The starting design is a 121-residue nanobody (VHH) that sits across a helical surface and an adjoining loop of its target, an FtsK gamma domain-containing protein from Bacillus. All structures and statements about binding here come from computation, not from experiment.

Target sequence: MKKSLTYEEVRDWVMSNPFGDRTMSPIAIKYRYMISYMDAAKFLERLEQDGIVSQWDEVVGSPRTILKTSQSSGNV

Starting nanobody sequence: QVQLVESGGGLVQAGGSLRLSCAASGFTFNILLMRWYRQAPGKEREWVAAITFFLGRTYYADSVKGRFTISRDNAKNTVYLQMNSLKPEDTAVYYCNVEYLPNDDGPDDYWGQGTQVTVSA

Predicted complex (target, then binder):
């Protein structure tokens, strides 16, 4: 059964702080879900728009900082 | 081959306006974002503005917020920087930078040759 990867699935994984250090990169998403770099970058751009990760910086390809995690919330 | 061509620079009086253009060619649907940087004589190059190609999100350095507007033409790989209320401290060479995917292994960037902006008192 083929199922499209959803933004919500990616978002929930990112917010779990999967590497324990609050970093996230397109490469990490690419290999987690076996998608193209471009599609991983698009997910990361949406995560930034929603305030979940920091914006890009001057260093090409540098990882973003996870600004919101599910680990420290206890709500929802 | 890939090319970035900046244009629109020149000499303008303080308080005036200029519009810079950056035309990207030879890139095939693999651009992630385009940025403007500037470098004044004797200073380090500094970032000015950026626009993303997926969602069209725009970003500005604090020193230019409210005065500069970045935009793009969706039909072309062309980005514009509208510069209003120009100040002498905006005098610099302005460079276009493209972050893109030459392959699926990760991004690289490419720099234009720059266009001179001079703002006289």
């Amino acid at each position: 059964m083929k199922k499209s990867l959803t933004y919500e699935e990616v978002r929930d994984w990112v917010m779990s702080n999967p590497f324990g250090d609050r970093t996230m990169s397109p490469i990490a998403i690419k290999y987690r879900y076996m998608i193209s770099y471009m599609d991983a970058a698009k997910f990361l751009e949406r995560l930034e728009q929603d305030g979940i990760v920091s914006q890009w910086d001057e260093v090409v390809g540098s990882p973003r900082t996870i600004l919101k995690t599910s680990q420290s919330s206890g709500n929802v | 081959q890939v090319q970035l061509v900046e244009s629109g620079g020149g000499l303008v009086q303080a308080g005036g306006s200029l519009r810079l253009s950056c035309a990207a060619s030879g890139f095939t649907f693999n651009i992630l974002l385009m940025r403007w940087y500037r470098q004044a004589p004797g200073k380090e190059r500094e970032w000015v503005a950026a626009i993303t190609f997926f969602l069209g999100r725009t970003y500005y350095a604090d020193s230019v917020k409210g005065r500069f507007t970045i935009s793009r033409d969706n039909a072309k790989n062309t980005v514009y920087l509208q510069m209003n209320s120009l100040k002498p401290e905006d005098t610099a060479v302005y460079y276009c930078n493209v972050e893109y995917l030459p392959n699926d292994d990760g991004p690289d960037d490419y720099w234009g040759q720059g266009t001179q902006v001079t703002v006289s008192a």

Residues are numbered sequentially along each chain, not by an antibody convention. Binder CDR2 lies along the target helix bearing K42, E45, R46, E48 and Q49. Binder R35, W47, A50 and Y59 gather around target W56, while the binder's framework Y37 meets target E58. Binder L32 in CDR1 rests on target M38, and CDR3 reaches across target K30, S36, Y37, M38, V60 and G61. Each trial modifies the template, meaning the best design so far, and is compared with it.

Trial 1 combines L32I and A50F and is predicted to diminish binding sharply. In the template, binder L32 lies against target M38 and binder A50 against target W56. The variant cannot be placed reliably, so its contacts are unknown. A phenyl ring replacing a methyl group may crowd W56, although the branched isoleucine could also contribute.

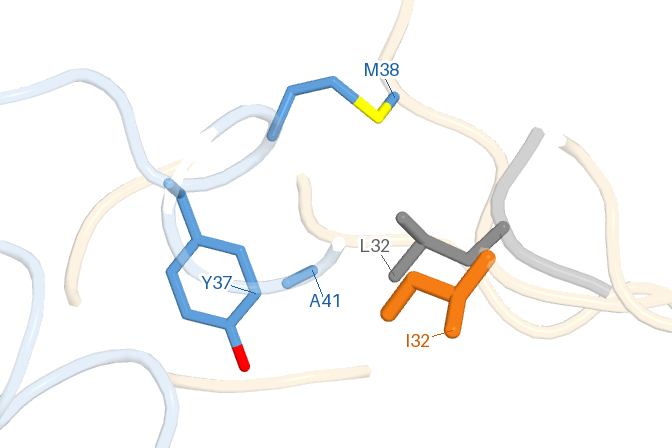
L32I overlaid on the template pose near target Y37, M38 and A41, with the old side chain gray, the new one orange and target residues blue. These views use one predicted model apiece and draw its polar contacts as dashes; the text counts only contacts that most of the models share.

In trial 2, F29Y, F54L and L55P are predicted to diminish binding greatly. Binder F29 only grazes target M38, whereas F54 and L55 cover the helix around target E45, to which the L55 backbone hydrogen-bonds. No dependable pose emerges. Proline lacks an amide hydrogen and restricts the backbone, making L55P a plausible cause.

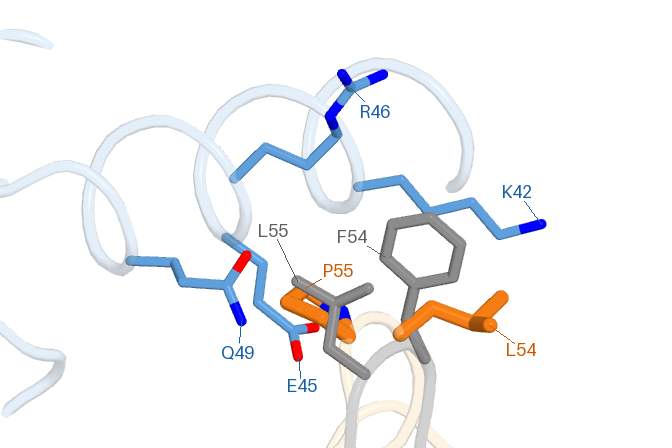
F54L and L55P overlaid on the template pose, with target K42, E45, R46 and Q49.

Trial 3 pairs F29Y with Y59Q, which is also predicted to diminish binding greatly. Binder Y59 hydrogen-bonds to target E48 and lies against Q55 and W56. The variant's placement is uncertain, but glutamine probably cannot supply both the reach and the flat surface of tyrosine. An effect of the peripheral F29Y is not excluded.

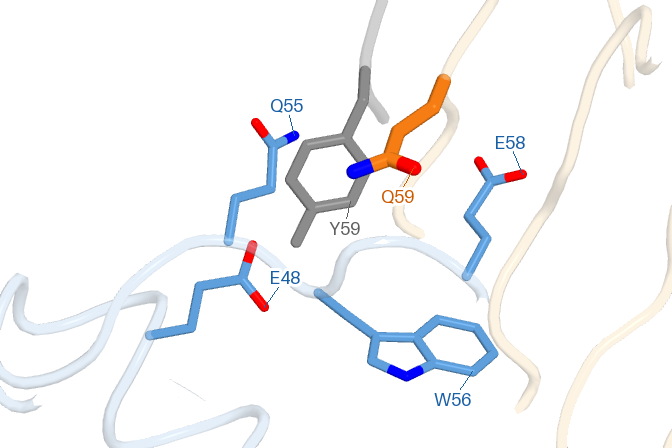
Y59Q with target E48, Q55, W56 and E58.

L33R and T52S, in trial 4, leave predicted binding about unchanged, and neither is kept. Binder L33 has no steady target contact, while R33 reaches target W56 but also nears the like charge of target R64, effects that may cancel. Binder S52 retains threonine's hydrogen bond to target E45 without the accompanying packing, suggesting that the hydroxyl is the useful part.

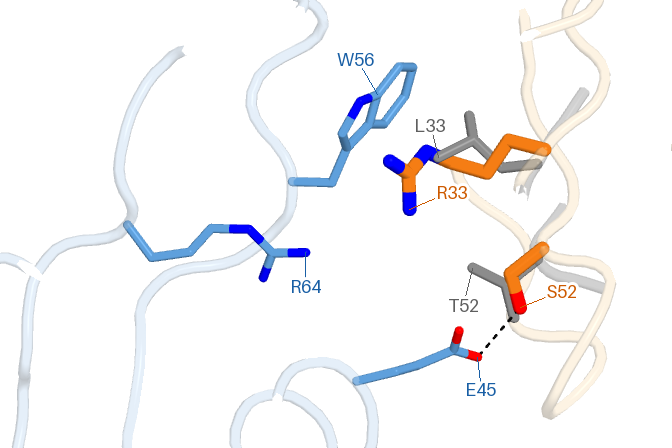
L33R and T52S with target E45, W56 and R64.

Trial 5 introduces F54V, L55F and D109F, a set predicted to diminish binding severely. The original CDR2 pair covers the target helix from K42 to Q49, and binder D109 touches target V60. A short, branched valine beside a bulky phenylalanine may fit the helix poorly, but without a reliable complex the cause remains open.

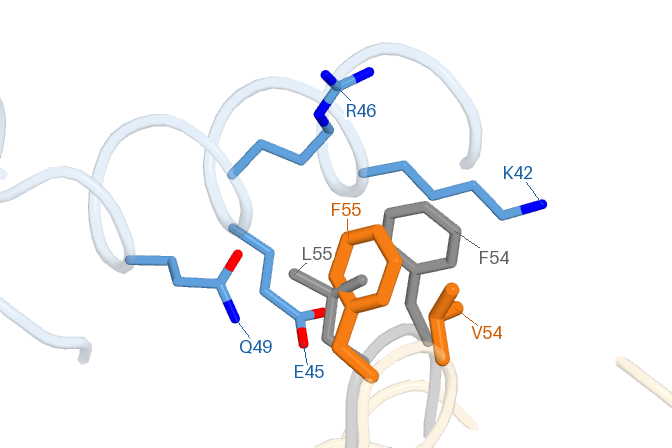
L55F and F54V overlaid on the template pose, with target K42, E45, R46 and Q49.

With N30T, L101F and G106P, trial 6 is predicted to diminish binding sharply. Binder L101 nestles against target Y37 and M38, which N30 and G106 only skim. The variant finds no convincing position. The larger ring may not fit the leucine site, or proline may distort a CDR3 turn that relies on glycine's flexibility.

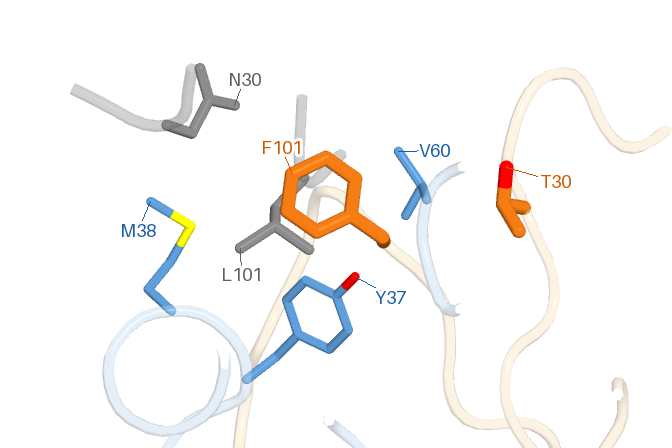
L101F and N30T with target Y37, M38 and V60.

Trial 7 tests L55G and R57N and is predicted to diminish binding, plainly though less drastically. Binder G55 keeps the backbone hydrogen bond to target E45 but loses leucine's packing against E45, R46 and Q49. Binder N57 hydrogen-bonds to target Q49 and gives up arginine's salt bridge with E48, while binder F54 trades contact with target R46 for M38. The new polar contact apparently does not offset these losses.

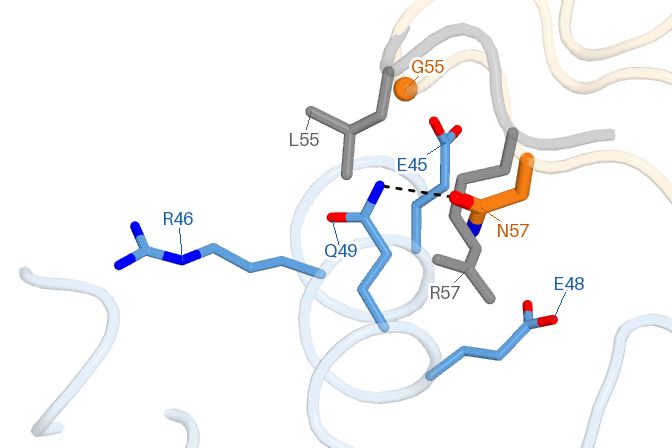
R57N and L55G with target E45, R46, E48 and Q49.

The trial 8 substitutions, R35L and G106L, are predicted to diminish binding greatly. Binder R35 lies against target W56, and G106 lightly brushes target Y37. The new contacts cannot be assigned. Arginine's long, cationic side chain suits an indole ring in a way leucine may not reproduce, and replacing the glycine could also strain CDR3.

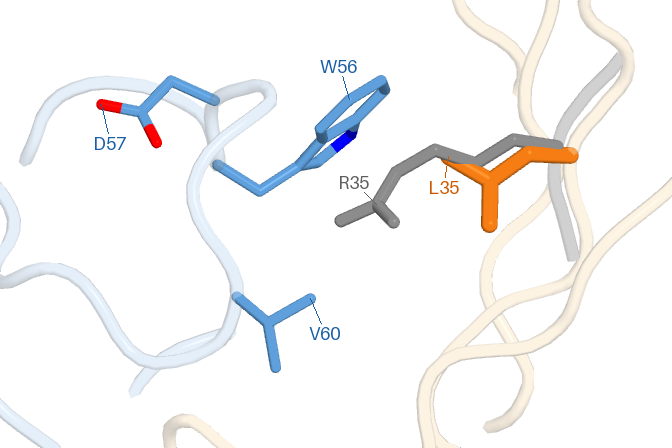
R35L overlaid on the template pose, with target W56, D57 and V60.

In trial 9, R57N, Y59A and D104Y are predicted to diminish binding severely. They remove the side chains that form a salt bridge and a hydrogen bond with target E48, along with the carboxylate that pairs with target K30 and accepts a hydrogen bond from the backbone of target Y37. No trustworthy pose remains, perhaps because CDR2 and CDR3 lose anchors together.

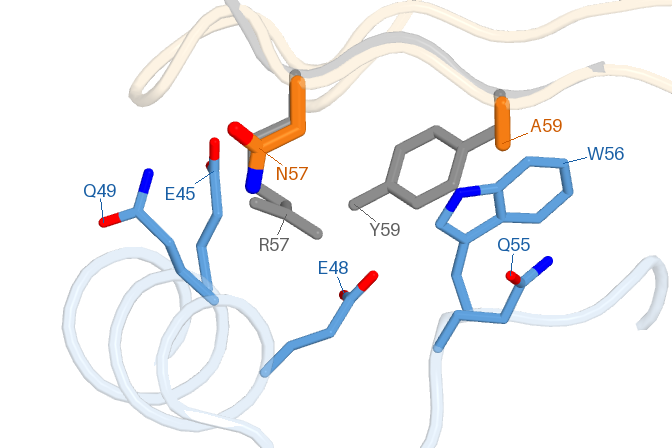
Y59A and R57N overlaid on the template pose, with target E45, E48, Q49, Q55 and W56.

Trial 10 brings together L32W, L55K and R57N and is predicted to diminish binding sharply. The complex is too uncertain to inspect. Tryptophan may be too large for the leucine site on target M38, and lysine would put a positive charge near target R46 just as the salt bridge to E48 is removed.

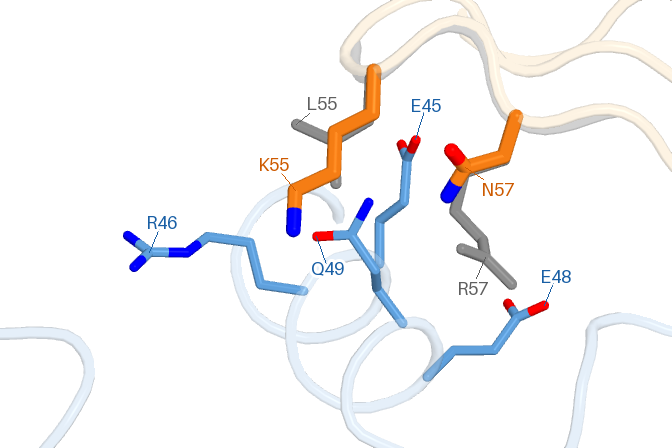
L55K and R57N overlaid on the template pose, with target E45, R46, E48 and Q49.

Trial 11 combines T52S, F54Q and R57T and is predicted to boost binding, so all three enter the template. Binder S52 preserves the hydrogen bond to target E45. Binder T57 loses the E48 salt bridge but hydrogen-bonds to target E45 and Q49, with its backbone also engaging E45. Binder Q54 rests on target M38 and K42, where phenylalanine covered K42, E45 and R46.

Elsewhere, binder N30 settles against target M38, binder L55 against target K42 and binder D104 against target Y37. A richer hydrogen-bond network around E45 may seat the nanobody more closely, though no single substitution can be credited.

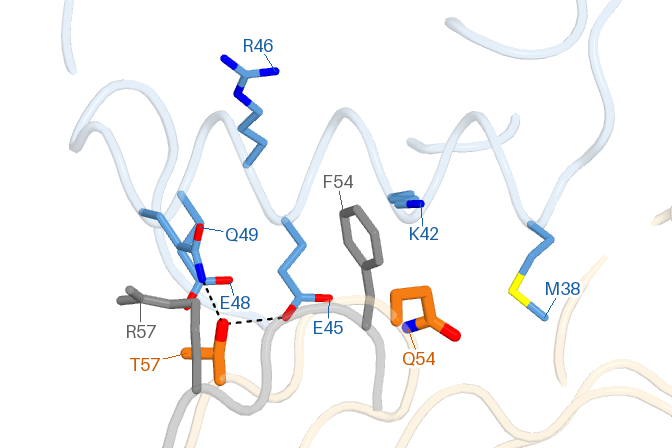
R57T and F54Q with target M38, K42, E45, R46, E48 and Q49.

Applied to this new template in trial 12, N30Y, L55G and D105L are predicted to diminish binding greatly. Binder N30 contacts target M38, L55 spans target K42, E45 and R46, and D105 scarcely reaches target I27. The variant has no well-defined placement. Loss of leucine's packing is a likely factor, as in trial 7, and tyrosine may add crowding at M38.

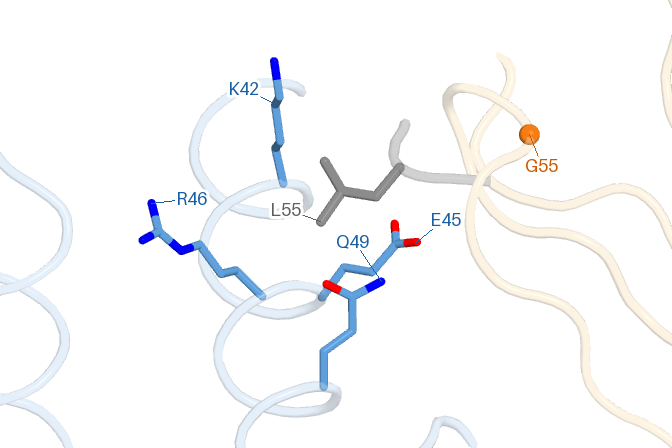
L55G overlaid on the template pose, with target K42, E45, R46 and Q49.

P107F and D108G, in trial 13, are predicted to diminish binding sharply. Binder P107 fits against target Y37, V60 and G61, while D108 is marginal to V60. The variant's contacts are unresolved. Exchanging a compact, rigid proline for a large aromatic residue, with a flexible glycine next to it, may disrupt the shape of CDR3.

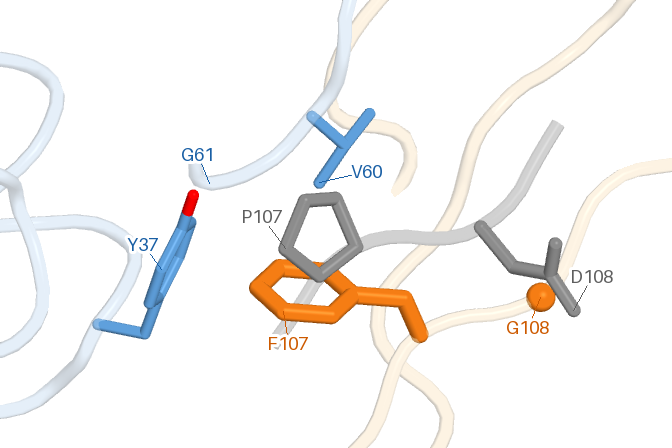
P107F and D108G with target Y37, V60 and G61.

Trial 14 makes S52D and Q54T, a pair predicted to diminish binding severely. Binder S52 hydrogen-bonds to target E45, so aspartate would replace a donor with a repelling negative charge. Threonine may also fall short of target M38 and K42, which Q54 reaches. Both explanations are inferred from the template, since the variant yields no credible complex.

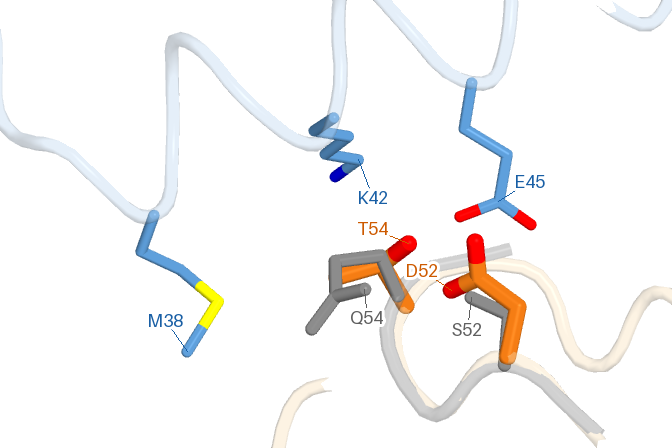
Q54T and S52D overlaid on the template pose, with target M38, K42 and E45.

In trial 15, S52K and D108S are likewise predicted to diminish binding greatly. Lysine complements the charge of target E45, yet no reliable pose results. Because binder D108 has only a glancing contact with target V60, lack of room at position 52 is a reasonable explanation, although D108 could help shape its own loop.

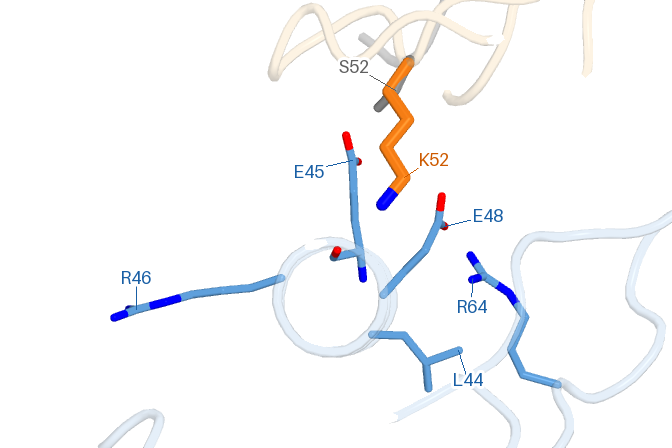
S52K overlaid on the template pose, with target L44, E45, R46, E48 and R64.

The trial 16 substitutions, L32M and Q54L, are predicted to boost binding, and both are carried forward. Binder M32 keeps leucine's contact with target M38 and extends to target Y37. Binder L54 retains target M38 and K42 and adds A41, while the binder's own Y37 regains its starting contact with target E58.

Together the substitutions appear to cover the nonpolar part of the helix more fully, although their effects are not separated. Leucine also occupies position 54 in trial 2, which suggests that the loss there arises from the accompanying substitutions or the different template.

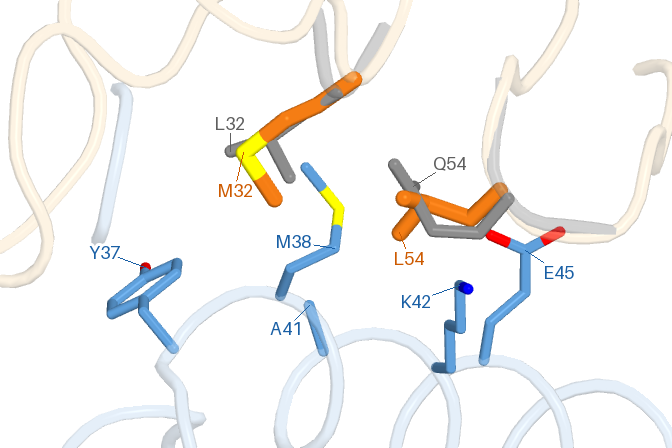
Q54L and L32M with target Y37, M38, A41, K42 and E45.

Trial 17 adds L55K and D109Q to the updated template and is predicted to diminish binding sharply. Binder L55 lies across target K42, E45 and R46, and D109 against target V60. The variant cannot be positioned with confidence. As may happen in trial 10, repulsion from the basic neighbors could outweigh lysine's attraction to E45, but the role of D109Q is unknown.

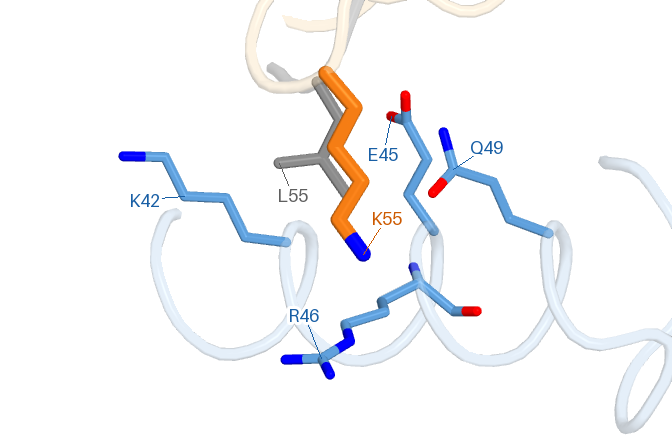
L55K overlaid on the template pose, with target K42, E45, R46 and Q49.

With M32W and P107S, trial 18 is predicted to diminish binding greatly. Both original residues touch target Y37, with binder M32 also covering target M38 and binder P107 covering target V60 and G61. No dependable arrangement is found. Tryptophan may again overfill position 32, while serine lacks proline's nonpolar ring and backbone restraint.

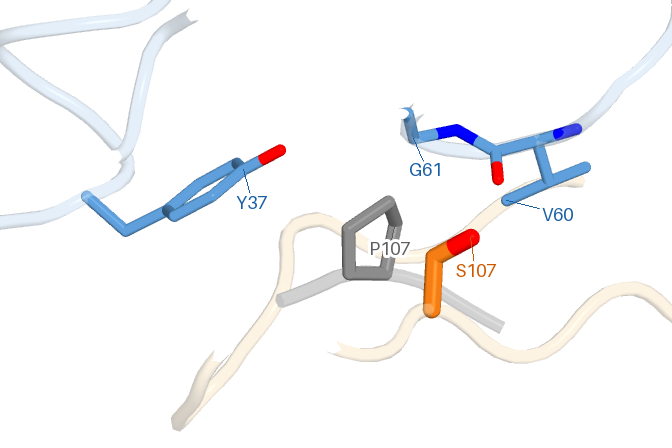
P107S overlaid on the template pose, with target Y37, V60 and G61.

The best design overall is the template from trial 16. It differs from the start by L32M, T52S, F54L and R57T, which together are predicted to boost binding greatly, and its interface is modelled with confidence.

Final nanobody sequence: QVQLVESGGGLVQAGGSLRLSCAASGFTFNIMLMRWYRQAPGKEREWVAAISFLLGTTYYADSVKGRFTISRDNAKNTVYLQMNSLKPEDTAVYYCNVEYLPNDDGPDDYWGQGTQVTVSA

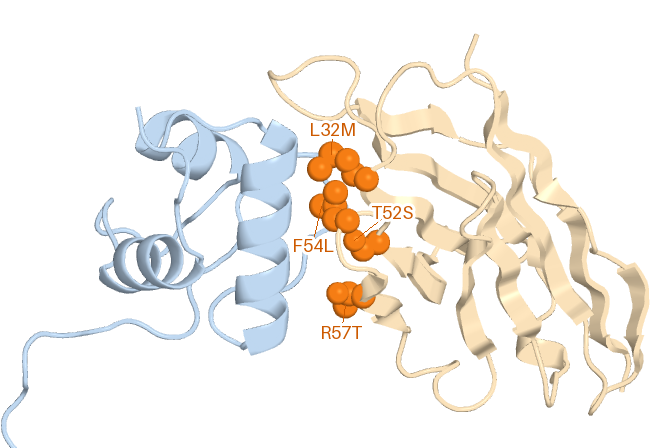
The whole final complex, with the target pale blue, the binder pale orange and side chains that differ from the start as orange spheres.

For this target, the predictions favor a binder that offers short hydrogen-bonding groups to target E45 and nonpolar cover beside it. Binder S52 and T57 supply the hydroxyls, aided by the backbones of residues 55 and 57, and a salt bridge from position 57 is dispensable in that setting. Methionine at 32 and leucines at 54 and 101 suit the patch formed by target Y37, M38 and A41, while leucine at 55 covers target K42, E45 and R46.

The favored design also keeps binder L33, R35, W47, the small A50 and the aromatic Y59 around target W56, with Y59 hydrogen-bonding to target E48. In CDR3, it retains the acidic D104 opposite target K30 and the compact P107 against target Y37, V60 and G61.

The predictions argue against either charge at binder position 52, large aromatic rings at 32, 50, 101 or 107, short branched residues at 54, and replacement of R35, L55, Y59, G106 or P107. Since every trial changes several residues at once, these preferences are inferred from combinations, and they are best supported where a pattern recurs, as it does for leucine at position 55.